Designing a minibinder against an SOS-response transcriptional repressor

The target is an SOS-response transcriptional repressor, or possibly one domain of it. Its binding site combines the start of the chain with helices and loops further along, mixing hydrophobic side chains with polar groups.

Target sequence: MTESIVARNTKRIIDEKCYNKGAIGRKAGYDIKKFSNMLHGRKIITDIDVFNIANALEVEPNELFKE

Starting binder, 82 residues: GLSSRLRVDLRFESDGGVREATFEVHEGFARTPKQRETSAALRFDQLRNAGEIPPRSRAEARRLRRSILEAIRRAYFRALAQ

Predicted starting complex, target first:
Amino acid sequence: MTESIVARNTKRIIDEKCYNKGAIGRKAGYDIKKFSNMLHGRKIITDIDVFNIANALEVEPNELFKE
Amino acid sequence: GLSSRLRVDLRFESDGGVREATFEVHEGFARTPKQRETSAALRFDQLRNAGEIPPRSRAEARRLRRSILEAIRRAYFRALAQ
């Protein structure tokens, strides 16, 4: 199983912008356990999740699909 | 709204054969061309991660993404006609 491109880009952007992972997860509407599970492939990221995460990171959704 | 779901049926070629997939897209994430493109990219990624479409070439990837996009578009406009 390969890593989700969304999860990879979310982690990259958090690191690049020096964001707090917990704060981003809460801003996206998730508790830290659920958000961590998304980023580590234990929970599926849906289209609604992409929208919530992109909004929290203040990026366009397509940024989460960069190779 | 975002709670409404469109059922999207997809047929595509992979590994020398025809495959079929059914998935759901929230209507609120399919209303604009940009939303449909993002939804198609997500579905492509999900199929790849599940091993449903081992990448062969960029041309095959582009064809599949376009097919997914067209399937989402069809499902959305069919729902509007209801």
């Amino acid at each position: 199983m390969t890593e989700s491109i969304v999860a990879r880009n979310t982690k990259r952007i958090i690191d690049e912008k020096c964001y707090n992972k917990g704060a981003i997860g809460r801003k996206a509407g998730y508790d830290i356990k659920k958000f961590s599970n998304m980023l580590h492939g234990r929970k599926i990221i849906t289209d609604i999740d992409v929208f919530n995460i992109a909004n929290a990171l203040e990026v366009e959704p397509n940024e989460l699909f960069k190779e | 709204g975002l709670s409404s779901r469109l059922r999207v049926d997809l047929r595509f070629e992979s590994d020398g054969g025809v495959r079929e997939a059914t998935f759901e897209v929230h209507e609120g994430f399919a209303r604009t061309p940009k939303q449909r493109e993002t939804s198609a990219a997500l579905r492509f990624d999900q199929l790849r991660n599940a091993g449903e479409i081992p990448p062969r070439s960029r041309a095959e990837a582009r064809r599949l993404r376009r097919s997914i996009l067209e399937a989402i578009r069809r499902a959305y406009f069919r729902a509007l006609a209801q």

Every structure and outcome described here is computed rather than measured.

At the start, the binder's second helix lies across the site, with Thr38, Ala41 and Leu42 around target Phe65. Binder His26, on the second strand, and Phe29, on the first helix, both meet target Asp47. Each trial makes substitutions in the baseline, meaning the best binder so far, and is judged against it.

Is the F29Y+D45E variant a stronger binder than the baseline? No, it is predicted to be weaker. Binder Phe29 rests against target Asp47 and Phe51, while binder Asp45 touches target Ile5 and hydrogen-bonds to its backbone. The variant has no reliable placement on the target. The added hydroxyl or the longer acid may spoil a close fit, but their effects cannot be separated.

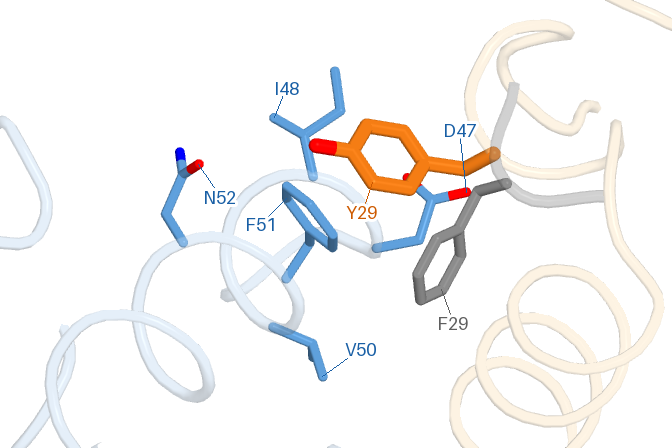
F29Y near target Asp47 and Phe51, with the old side chain in gray, the new one in orange and target residues in blue. The close-ups each come from a single predicted structure, whose polar contacts are dashed; some don't hold up in repeat predictions, and the text doesn't count them.

Is Q35Y+Q46N an improvement over the baseline? No, the prediction is a step backward. Binder Gln35 has no steady partner, whereas Gln46 hydrogen-bonds to the backbone of target Ile45. Asparagine keeps the amide but is one carbon shorter, so it may fail to reach. This remains an inference, since the variant's position is uncertain.

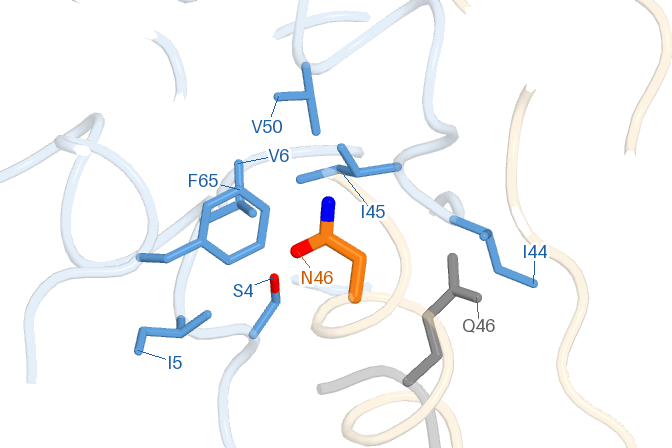
Q46N overlaid on the baseline pose, near target Ile44 and Ile45.

How is binding affected by F29N+L42H? Negatively, according to the prediction. Binder Leu42 sits centrally among target Thr46, Asp47, Val50 and Phe65, and binder Phe29 covers target Phe51. With both made more polar, no convincing complex emerges, plausibly because the target's hydrophobic surface loses its matching cover.

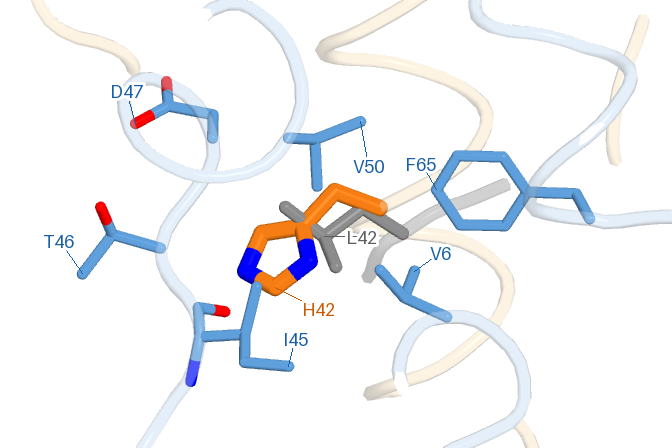
L42H among target Thr46, Asp47, Val50 and Phe65.

Would H26N+T38V strengthen the binder's grip? Yes, it strengthens predicted binding, and the pair joins the baseline. Binder Thr38 touches only target Phe65, while Val38 also reaches target Val50, Phe51 and Pro61. Trading a hydroxyl for a methyl probably suits this nonpolar patch, though it is not tested alone. Meanwhile, binder Asn26 keeps none of His26's steady contacts with target Asp47 and Ile48, and binder Asn49 now touches target Thr2 without hydrogen-bonding to it.

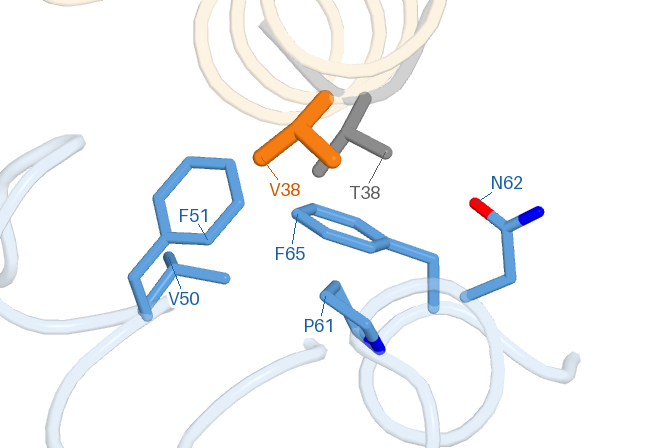
T38V beside target Val50, Phe51, Pro61 and Phe65.

Could S39L+N49S cost the binder some of its grip? No, the modelled grip tightens greatly, and both substitutions are carried forward. On the second helix, Ser39 only grazes target Asp47, whereas the larger Leu39 settles against it. Binder Ser49 contacts target Ser4, where Asn49 meets target Thr2.

Elsewhere, binder Asn26 gains a backbone hydrogen bond to target Asp47, binder Asp45 bonds to target Ser4, and binder Val38 trades target Val50 for Asn62. These scattered gains suggest that the whole binder seats better.

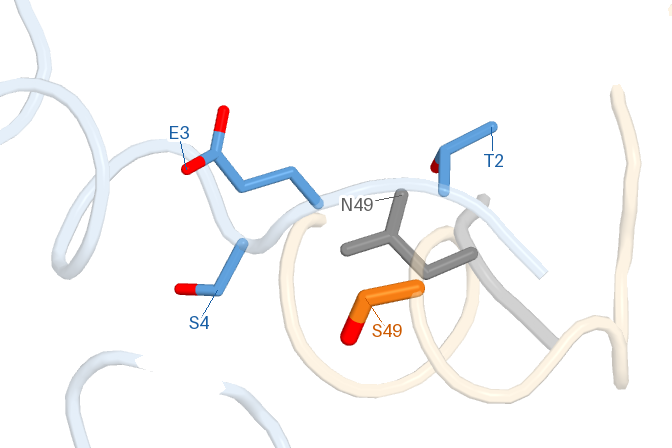
N49S beside target Thr2, Glu3 and Ser4.

Is the R48K+A50S variant a stronger binder than the baseline? No, it is predicted to be much weaker. Binder Arg48 brushes target Thr2, Glu3 and Ile5, and binder Ala50 brushes target Met1. Neither replacement holds a steady contact. Binder Asp45 also loses its hydrogen bond to target Ser4, and binder Ser49 and Val38 part from target Ser4 and Asn62 respectively. Lightly engaged residues may thus help position their neighbours.

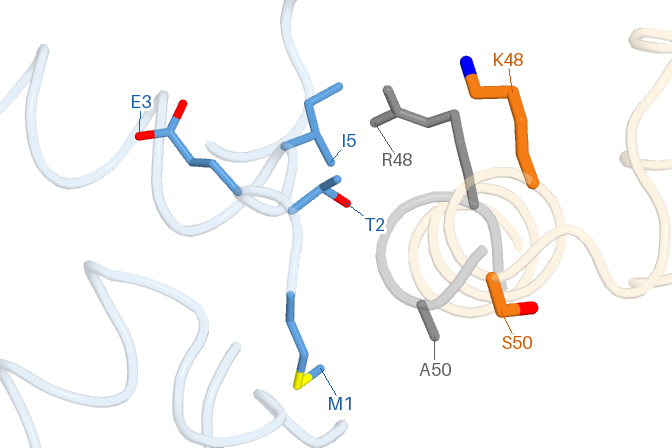
R48K+A50S near target Met1, Thr2, Glu3 and Ile5.

Does N26Y+K34T improve on the baseline? No, it is a large predicted step backward. In the baseline, binder Asn26 hydrogen-bonds to target Asp47 and lies against target Ile48, while binder Lys34 has no lasting contact. The variant cannot be placed with confidence. A bulky tyrosine may fit poorly where the small amide sits, although K34T could contribute.

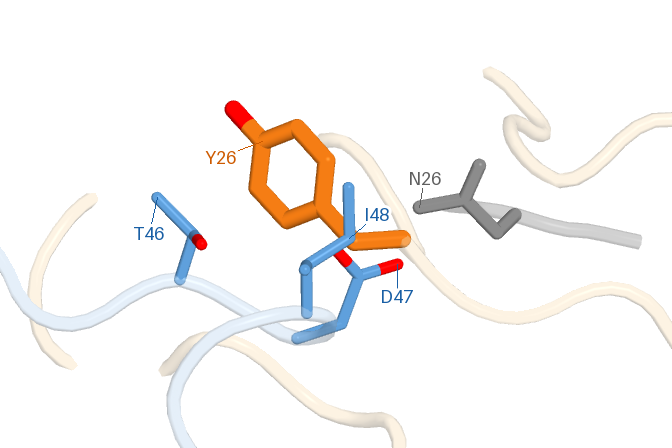
N26Y overlaid on the baseline pose, near target Thr46, Asp47 and Ile48.

How does V38T+S49N affect binding? Very negatively, in the prediction. Both positions return to their starting residues. Binder Thr38 hydrogen-bonds to target Asn62 and touches target Phe51 and Phe65, but lacks valine's contact with target Pro61. Binder Asn49 shifts from target Ser4 back to Thr2, and binder Asp45 loses Ser4 too. The new hydrogen bond apparently cannot repay these losses.

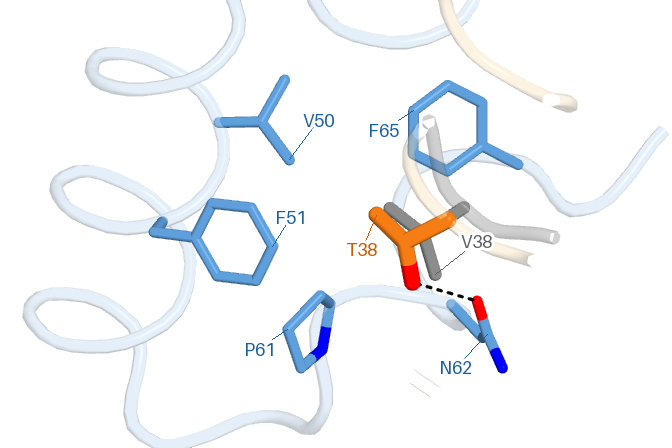
V38T beside target Phe51, Pro61, Asn62 and Phe65.

Would N26P+K34R strengthen the binder's hold? No, it sharply weakens the predicted grip. Binder Pro26 still touches target Asp47, but the hydrogen bonds and the contact with target Ile48 are gone. Proline has neither a backbone NH nor a polar side chain, which may explain the loss. Binder Arg34 only skims target Glu60. Other contacts shift as well: binder Phe29 leaves target Asp47, and binder Ser49 swaps target Ser4 for the backbone of Thr2.

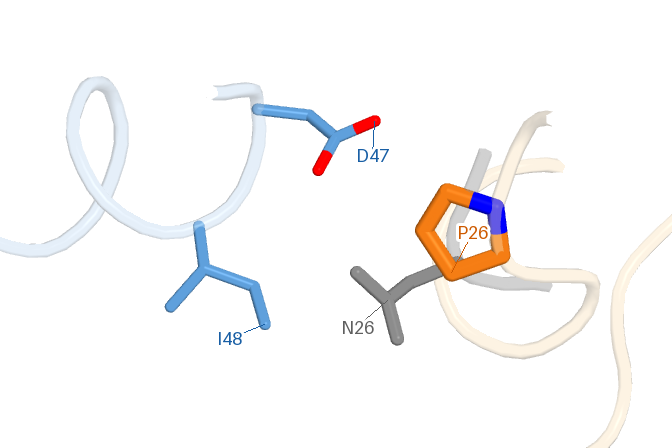
N26P beside target Asp47 and Ile48.

Could R5E+L39V cost the binder some grip? No, the computed grip stays about as before, and the baseline is kept. Binder position 5, on the first strand, has no steady contact with either side chain here, and Val39 meets target Asp47 as Leu39 does. Gains and losses elsewhere may cancel: for example, binder Arg43 forms a salt bridge with target Asp47 while binder Asn26 loses its backbone bond to it.

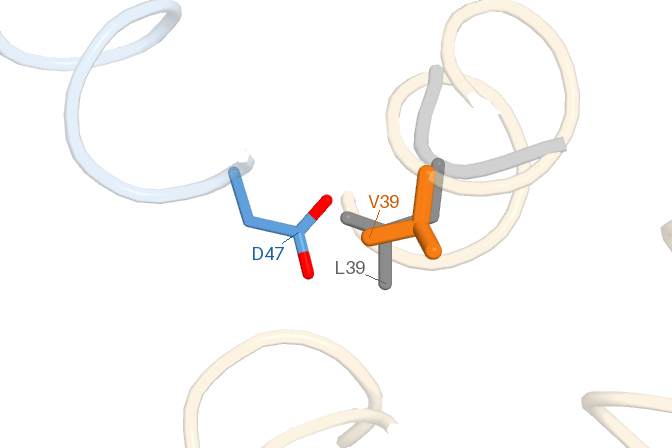
L39V beside target Asp47.

Does the V25G+L42K variant bind more strongly than the baseline? No, it is expected to bind far more weakly. Binder Val25 hardly reaches target Asp47, but binder Leu42 nestles against target Val50 and Phe65. The variant finds no dependable binding position. Burying lysine's charge there is probably costly, and glycine may also loosen the binder's second strand.

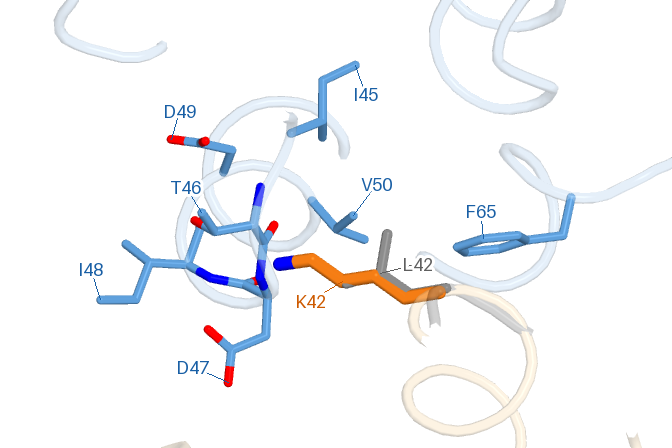
L42K overlaid on the baseline pose, among target Thr46, Asp47, Val50 and Phe65.

Is F29M+D45T an improvement over the baseline? No, it is a major setback for predicted binding. Binder Phe29 spans target Asp47, Ile48 and Phe51, and binder Asp45 hydrogen-bonds to target Ser4 and the Ile5 backbone. The variant's contacts cannot be read reliably. Methionine lacks the flat ring and threonine lacks the carboxylate, and either loss could matter.

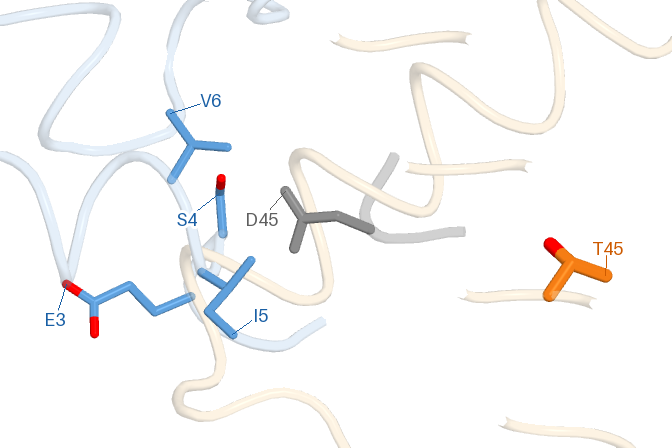
D45T overlaid on the baseline pose, near target Ser4 and Ile5.

How is binding affected by N26L+D45N? Negatively, and by a wide predicted margin. Leucine cannot make the side-chain hydrogen bond that binder Asn26 offers target Asp47. Asparagine resembles binder Asp45 in shape but lacks its charge, which may weaken bonding to target Ser4 and Ile5. With no trustworthy arrangement for the variant, neither explanation can be singled out.

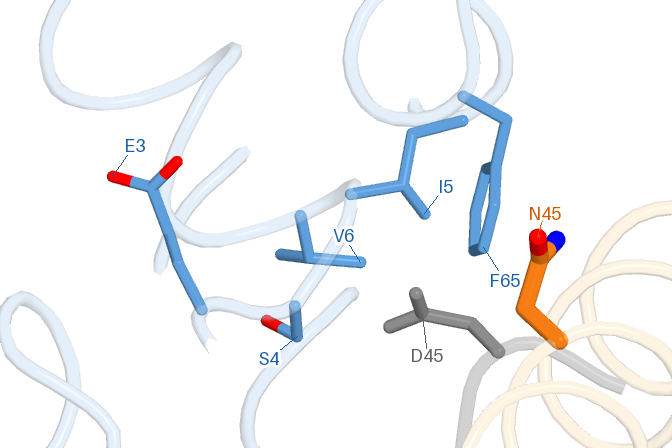
D45N near target Glu3, Ser4, Ile5 and Val6.

Would N26Y+D45Y strengthen the binder's grip? No, the modelled grip is far weaker. Two compact hydrogen-bonding residues of the binder, one facing target Asp47 and the other target Ser4 and Ile5, become large aromatics. No clear docking results, perhaps because the rings crowd these close polar contacts.

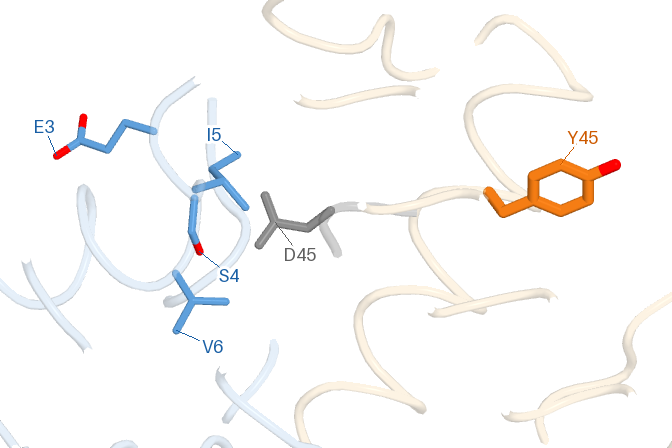
D45Y overlaid on the baseline pose, near target Ser4 and Ile5.

Could L2P+Q35Y cost the binder some of its hold? No, the predicted grip tightens, and the variant becomes the baseline. Binder position 2 lies in a loop and has no steady contact before or after. Binder Tyr35, unlike Gln35, lies against target Phe51, and neighbouring Lys34 gains a salt bridge with target Glu60. Aromatic packing is a likely reason, though proline may help indirectly. This also suggests that the earlier Q35Y+Q46N result reflects Q46N or the different baseline.

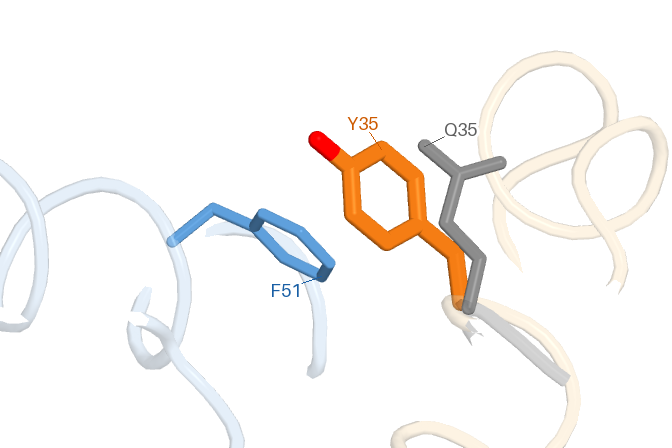
Q35Y beside target Phe51.

Is the V38I+S49V variant a stronger binder than the baseline? No, it is predicted to be much weaker. Binder Val38 fits among target Phe51, Pro61 and Phe65, and binder Ser49 shares a backbone-to-backbone hydrogen bond with target Thr2. The variant has no well-defined placement. Isoleucine may overfill the patch, or branched Val49 may disturb the local backbone.

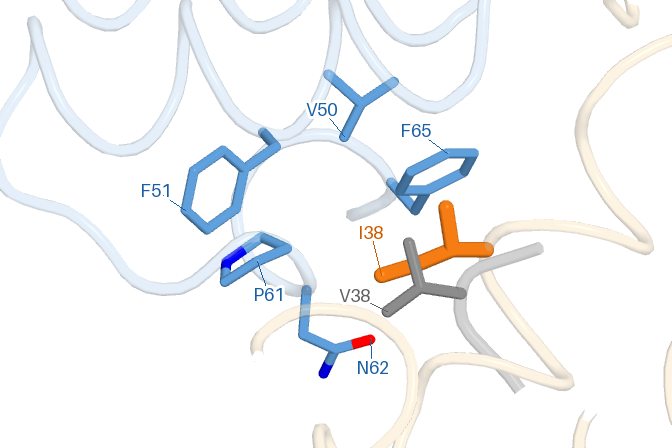
V38I among target Phe51, Pro61 and Phe65.

The best design overall carries L2P+H26N+Q35Y+T38V+S39L+N49S. It is predicted to bind far better than the start, and its interface is modelled with confidence.

Final sequence: GPSSRLRVDLRFESDGGVREATFEVNEGFARTPKYREVLAALRFDQLRSAGEIPPRSRAEARRLRRSILEAIRRAYFRALAQ

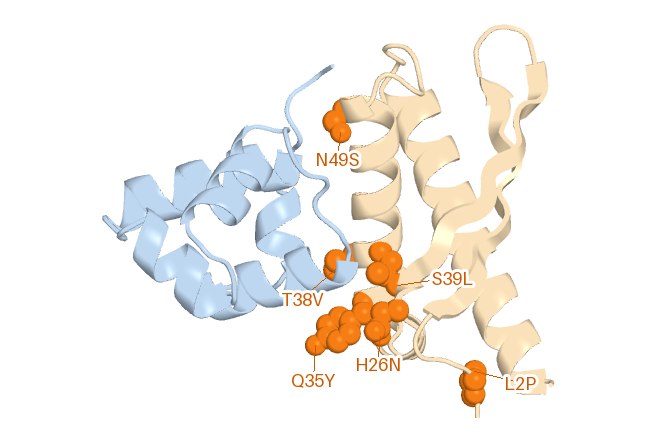
The whole final complex, with the target in pale blue, the binder in pale orange and side chains that differ from the start as orange spheres.

For this target, the predictions favor a hydrophobic centre with polar anchors around it. Binder Val38, Ala41 and Leu42 cover target Phe65 and its surroundings, while aromatic Phe29 and Tyr35 meet target Phe51. At binder position 39, leucine suits the contact with target Asp47, and valine appears tolerated.

The favored anchors on the binder are Asn26 for target Asp47, Asp45 for target Ser4 and Ile5, Gln46 for the backbone of target Ile45, and a small Ser49 near target Thr2, with binder Arg48 and Ala50 retained alongside. In the final model, binder Arg5 and Lys34 add salt bridges to target Asp47 and Glu60, although an earlier variant lacking Arg5 fares about as well as its baseline.

The predictions disfavor polar or charged residues at binder position 42, threonine or isoleucine at 38, proline or bulky hydrophobic residues at 26, a shorter amide at 46, and every replacement tried for Phe29 or Asp45. Because all substitutions come in pairs, these preferences for single positions remain inferences.